# Fitting a minibinder to an ImpA family domain

The target is a type VI secretion system ImpA family N-terminal domain-containing protein from Enterobacterales: MYLINFLHIKEELDKRFHPARPDINWQYVHELCISLFNQNGVDLQTASWFVICRQNQAGLDGLNEGLYLIHKILTQHWQTLWPIQTHTRINILSSLSQQLILGIRGTTFVYSDLPILYQIEELLKNINHHFKTLEIKHLVQFDYLENLIIAQARQLENADTLDNNFNSPELSPTINKEDKNPD

The starting binder has 68 residues: MLEELKESIKEFLEELKEEVKEIEDSADWRQGFRYAAAMFFLKVLEANGDDEEIIELFEEVLDEVEAE

Modelled complex:
């Protein structure tokens, strides 16, 4: 039962690398991840698959949920987490960060996304703090993901600032979109 | 023979069970055992192709060894 669930998740996710790019059934992946969690608890590989799945299903809401899970694993379960080998854990987390980065770069955010972007920013700050204490921060590339989230939030803040009364476009008839006063 | 394969799987899983018990607190060894067994067998299937009878045999033997 749980071997079959691992196999089916992997087969579905391998569609990402298939030349024909077939559609991925994210709801099926989600159900299989939950089944694995209920059957055998939370391991790092299934948790990584869950995060990727949730980002694809629900965007920033899914990403926030998934990063909360990663943070919980780091703070409460790291010492007993499977797989045990640090090198294997680094490979899983580095692969996860690369997938999440691709998802962020493929998404256009709007001003109403700022509150959840701030939540994700705080989660990533805390996650990267734990990775620093484990001396793996730069090997898993979550600091680049954090910087990408920060940059998206700052870009949205600056666009709103330019639309406010003091920085109205009428007051800048030339293309004065230069970031002369970044926050 | 399938019976010889079953015995080989059982011997492997019994050794893995004891190795995992040495690593984890004895109260929580089952999670690590099932995970490690599944990850190893998944790699075997990737290298040799899927066979439903072998998958079912592995699942059966895994449950047997865990229950011992």
């Amino acid at each position: 039962m749980y071997l079959i669930n691992f196999l089916h998740i992997k087969e579905e996710l391998d569609k990402r690398f298939h030349p024909a790019r077939p559609d991925i059934n994210w709801q099926y992946v989600h159900e299989l991840c939950i089944s694995l969690f209920n059957q055998n608890g939370v391991d790092l590989q299934t948790a990584s698959w869950f995060v990727i799945c949730r980002q694809n299903q629900a965007g920033l809401d899914g990403l926030n949920e998934g990063l909360y899970l990663i943070h919980k694993i780091l703070t409460q379960h790291w010492q007993t987490l499977w797989p045990i080998q640090t090198h294997t854990r680094i490979n899983i987390l580095s692969s996860l960060s690369q997938q999440l980065i691709l998802g962020i770069r493929g998404t256009t955010f709007v001003y109403s996304d700022l509150p959840i972007l701030y939540q994700i920013e705080e989660l990533l700050k805390n996650i990267n703090h734990h990775f620093k204490t484990l001396e793996i921060k730069h090997l898993v590339q979550f600091d680049y993901l954090e910087n990408l989230i920060i940059a998206q939030a700052r870009q949205l803040e600056n666009a709103d600032t330019l639309d406010n009364n003091f920085n109205s476009p009428e007051l800048s008839p030339t293309i004065n979109k230069e970031d002369k006063n970044p926050d | 023979m399938l019976e010889e394969l079953k015995e080989s799987i059982k011997e492997f899983l019994e050794e893995l069970k004891e190795e995992v018990k040495e690593i984890e607190d004895s109260a929580d060894w089952r999670q690590g055992f099932r995970y490690a067994a599944a990850m190893f067998f998944l790699k075997v299937l990737e290298a040799n192709g899927d066979d439903e009878e072998i998958i079912e045999l592995f699942e059966e033997v895994l449950d047997e060894v865990e229950a011992e």

The target's site combines a greasy helical patch (Leu3, Ile4, Phe6, Leu7), nearby Lys10 and Glu11, a polar stretch around Asn40, and a loop bearing Trp82. The binder's second helix supplies most contacts. Every structure and every effect on binding here is a computational judgment of a predicted interface, not a measurement.

## The Trp82 loop and the Leu3 patch

Q: With p.Glu24Asp, is binding tightened or loosened?

A: Tightened, the prediction says. Glu24, in a binder loop, hydrogen-bonds to and rests against the target's Trp82. The shorter aspartate has no steady contact, so the contacts do not explain the gain. This becomes the running best.

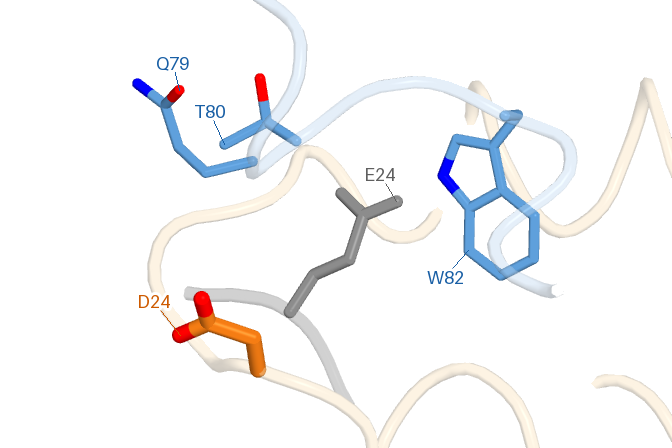
The p.Glu24Asp change near target Gln79, Thr80 and Trp82, with the old side chain gray, the new one orange and target residues blue. Here and below, any dashes link polar atoms that lie close in one sampled model; some don't hold up in repeat predictions, and the text doesn't count them.

Q: Consider p.Phe41Leu. Does it raise, lower, or preserve binding?

A: It lowers predicted binding, and is dropped. Phe41, in the second helix, lies against target Leu3. Leucine reaches both Leu3 and Leu7, but binder Glu59 loses its hydrogen bond to the target's Ile4 backbone. Perhaps a broad ring fits here better.

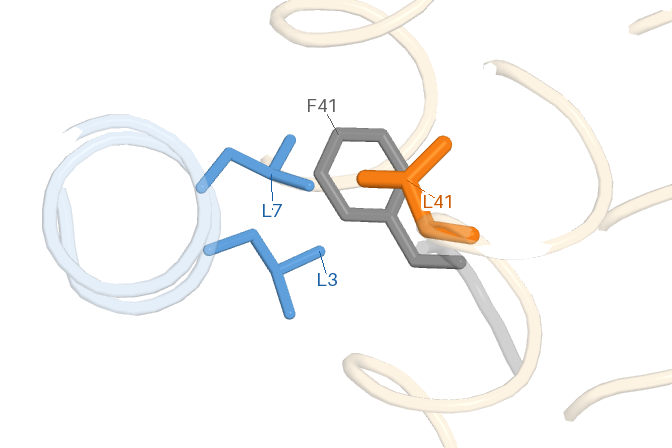
The p.Phe41Leu change beside target Leu3 and Leu7.

Q: A quick check on p.Arg34Tyr/p.Phe41Leu/p.Ile55Val: gain, loss, or wash?

A: A predicted loss, so the running best stays. Binder Arg34 had touched target Tyr2 and Asn40, Phe41 had met Leu3, and Ile55, in the third helix, had covered Ile4 and Leu7. The variant cannot be placed reliably, and no single change can be blamed.

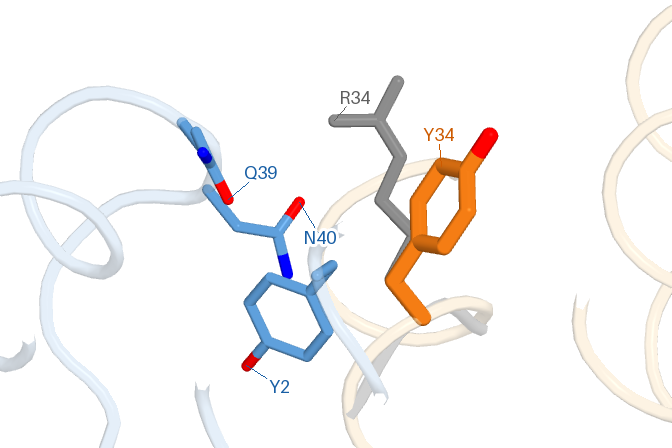
The p.Arg34Tyr change with target Tyr2, Gln39 and Asn40.

## The acidic loop and the third helix

Q: Does p.Asp51Glu tighten or loosen binding?

A: Seemingly neither, as modelled, and it is set aside. Both acids sit in a binder loop without steadily touching the target. Binder Ala27 loses contact with target Thr80, at little apparent cost.

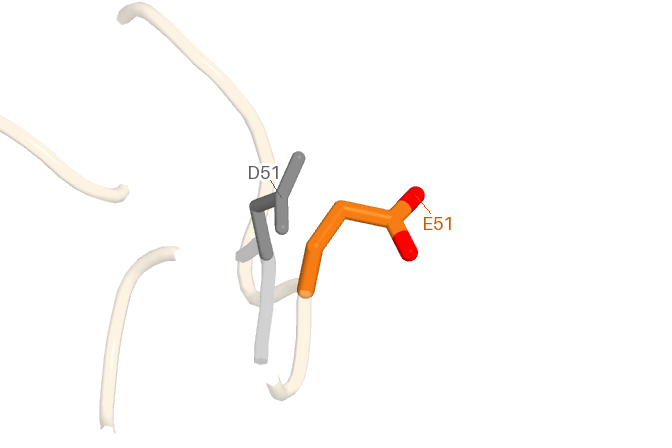
The p.Asp51Glu change, with no target residue close enough to draw.

Q: Take p.Asp50Leu/p.Ile55Leu/p.Glu59His. Is binding raised, lowered, or preserved?

A: Sharply lowered in the prediction, and we discard it. Binder Asp50 sat near the like-charged target Glu11, Ile55 covered Ile4 and Leu7, and Glu59 met Met1, Leu3 and the Ile4 backbone. No dependable arrangement emerges. Any relief of repulsion may be outweighed by disturbing the third helix's contacts.

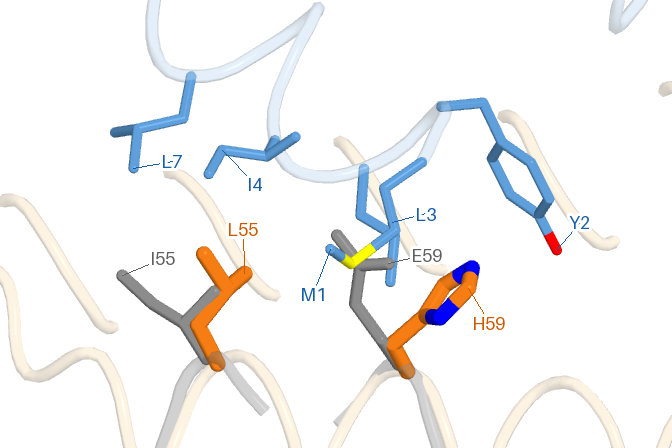
The p.Glu59His and p.Ile55Leu changes with target Met1, Tyr2, Leu3, Ile4 and Leu7.

## Around the second helix

Q: Is p.Arg34Phe a gain, a loss, or a wash?

A: A computed loss, not kept. Arginine lay against target Tyr2 and Asn40; with phenylalanine, the binder's position is uncertain. This partly polar spot probably prefers a flexible side chain able to donate hydrogen bonds.

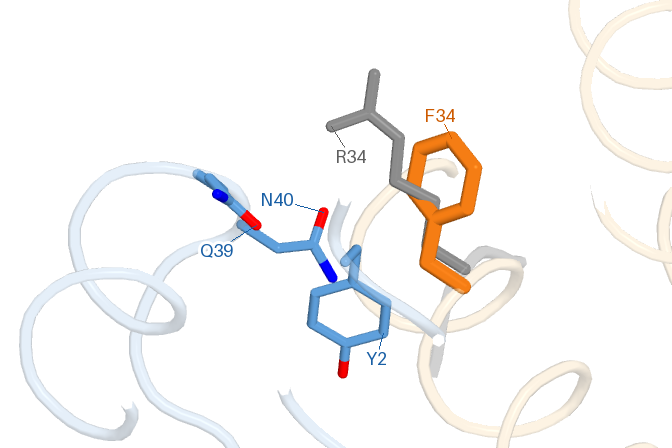
The p.Arg34Phe change with target Tyr2, Gln39 and Asn40.

Q: With p.Phe41Ile, does the grip tighten or loosen?

A: It loosens, by the look of the model, so Phe41 stays. Isoleucine still touches target Leu3. Since leucine also fell short, greasiness alone seems insufficient; the ring's size or flatness may matter.

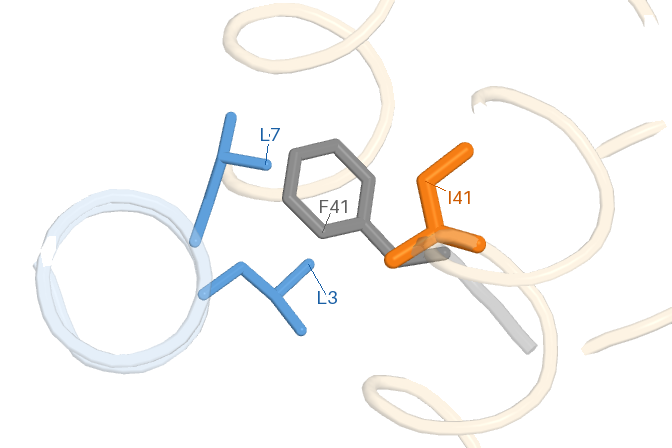
The p.Phe41Ile change beside target Leu3 and Leu7.

Q: Consider p.Ala27Glu/p.Gly32Val/p.Glu59Phe. Does it raise, lower, or preserve binding?

A: It greatly lowers expected binding, and is abandoned. The binder's loop residue Ala27 touched target Thr80, Gly32 grazed Trp82, and Glu59 bonded to the Ile4 backbone. The new complex is too uncertain to read. Crowding or the lost hydrogen bond could be responsible.

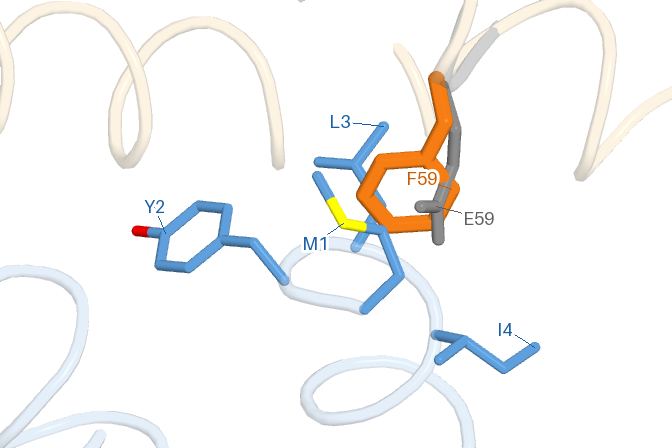
The p.Glu59Phe change, laid onto the earlier design's pose, with target Met1, Tyr2, Leu3 and Ile4.

Q: Now p.Leu42Asp: gain, loss, or wash?

A: A large predicted loss, and Leu42 remains. This binder leucine nestles against target Leu7 and Lys10, and aspartate yields no trustworthy placement. Burying a charge beside Leu7 probably costs more than attraction to Lys10 could repay.

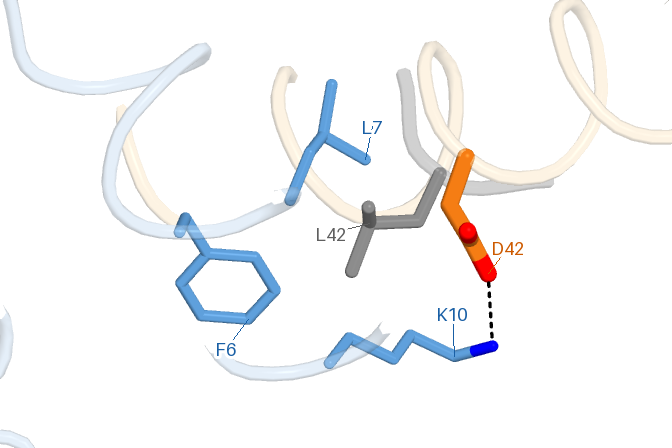
The p.Leu42Asp change with target Phe6, Leu7 and Lys10.

Q: With p.Asn48Tyr, is binding tightened or loosened?

A: Apparently neither, by computation, so the running best stands. At this end of the second helix, neither residue steadily reaches the target, and the added ring finds no partner there.

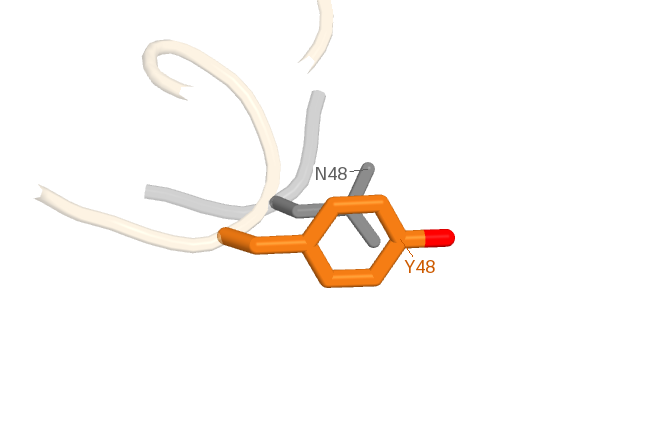
The p.Asn48Tyr change, with no target residue close enough to draw.

Q: Take p.Ala36Lys/p.Leu45Val. Is binding raised, lowered, or preserved?

A: Greatly raised, in the model, and this is the new running best. Binder Ala36 had no steady partner, whereas lysine lies against target Trp82, plausibly laying its long chain along the ring. Val45 keeps leucine's contact with target Leu7. Binder Phe41 now also reaches Leu7, and Arg34 gains a backbone hydrogen bond with Tyr2, while Ala27 leaves Thr80. The two changes share the credit.

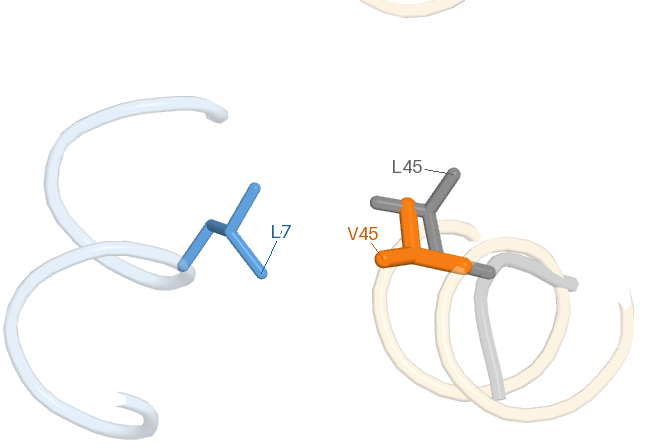
The p.Leu45Val change beside target Leu7.

## Near Tyr2 and Asn40

Q: How about p.Ile9Ala/p.Asp51Glu/p.Leu62Ala: gain, loss, or wash?

A: A predicted gain, and all three changes join the running best. Binder positions 9 and 51 have no steady target contact before or after. In the third helix, Leu62 pressed on target Leu3, while alanine only brushes Tyr2 and Leu3.

Binder Arg34 gains hydrogen bonds to Asn40 and the Gln39 backbone, and Glu59 gains one to the Met1 backbone. Backbone bonds from binder Gln31 to Asn40, and from Arg34 and Tyr35 to Tyr2, disappear. Smaller side chains may let the binder settle differently, though neither alanine is tested alone.

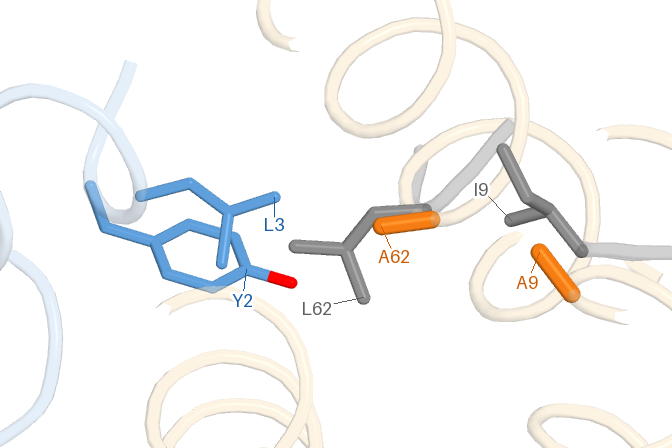
The p.Leu62Ala and p.Ile9Ala changes, with target Tyr2 and Leu3.

Q: With p.Asp24Glu/p.Arg34Tyr/p.Lys43Glu, is binding tightened or loosened?

A: Much loosened, as predicted here, and it is not kept. Binder Glu24 regains contact with target Trp82, and position 43 has no steady contact either way. Tyr34 keeps Tyr2 but loses arginine's hold on Gln39 and Asn40. That is a plausible cause, despite new contacts elsewhere, but reversing the earlier change at 24 may also hurt.

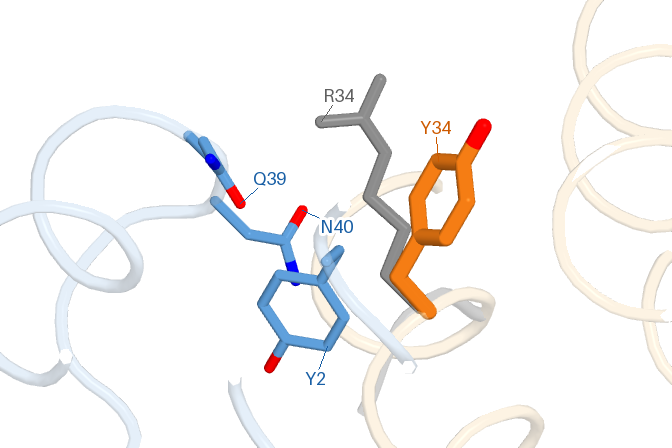
The p.Arg34Tyr change with target Tyr2, Gln39 and Asn40.

Q: Consider p.Gly32His/p.Ala37Trp/p.Asp50Asn. Does it raise, lower, or preserve binding?

A: It lowers modelled binding steeply, leaving the running best unchanged. Binder Gly32 skimmed target Trp82, Ala37 skimmed Tyr2 and Leu3, and Asp50 sat near Glu11. No clear docking results. Two bulky rings may overfill tight spaces, masking any benefit from neutralizing Asp50.

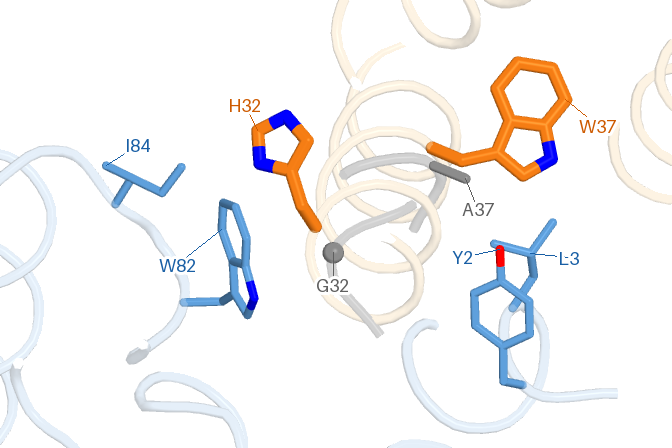
The p.Ala37Trp and p.Gly32His changes with target Tyr2, Leu3, Trp82 and Ile84.

Q: A quick check on p.Arg34Tyr/p.Asn48Tyr: gain, loss, or wash?

A: A heavy computed loss, also discarded. Binder Tyr34 again touches only target Tyr2, giving up the Gln39 and Asn40 hydrogen bonds, and small gains elsewhere do not compensate. Tyr48 has no steady contact and was neutral in an earlier design, so losing arginine is the likelier cause.

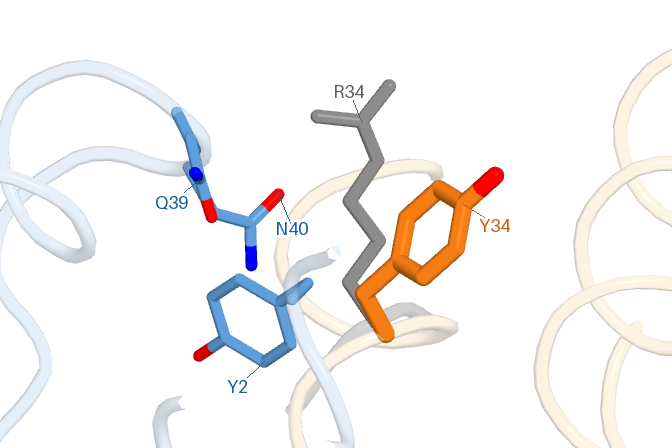
The p.Arg34Tyr change with target Tyr2, Gln39 and Asn40.

## The whole interface

The best design carries p.Ile9Ala/p.Glu24Asp/p.Ala36Lys/p.Leu45Val/p.Asp51Glu/p.Leu62Ala. It has a confidently modelled interface and is predicted to bind far better than the start: MLEELKESAKEFLEELKEEVKEIDDSADWRQGFRYKAAMFFLKVVEANGDEEEIIELFEEVADEVEAE

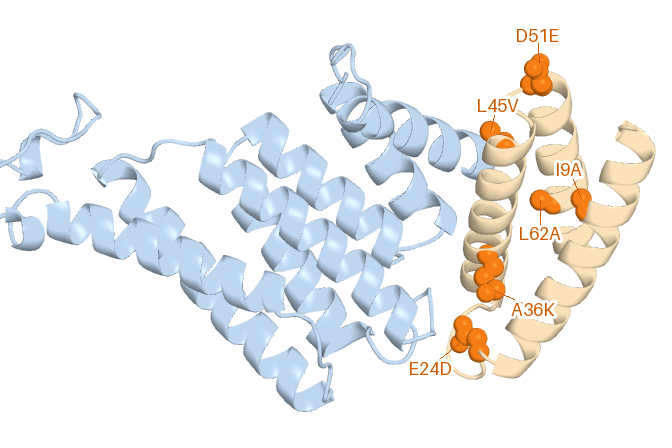
The final complex, with the target pale blue, the binder pale orange and side chains that differ from the start as orange spheres.

The predictions favor a hydrophobic face over the target's Leu3, Ile4, Phe6 and Leu7, built from binder Ala38, Met39, Phe41, Leu42, Val45 and Ile55. They prefer an aromatic ring at 41 and arginine at 34, which joins Gln31 in hydrogen bonding around target Asn40. Binder Val20, Tyr35 and Lys36 gather around Trp82, and Glu59 meets the backbone at the target's N terminus. Aspartate is favored over glutamate at 24, while the support for Lys36, Val45, Ala9 and Ala62 comes only from combined changes.

The predictions argue against aspartate at 42, aromatic rings at 34, and leucine or isoleucine at 41. Less certainly, since these changes came in groups, they discourage adding bulk at 32 or 37 and replacing Glu59.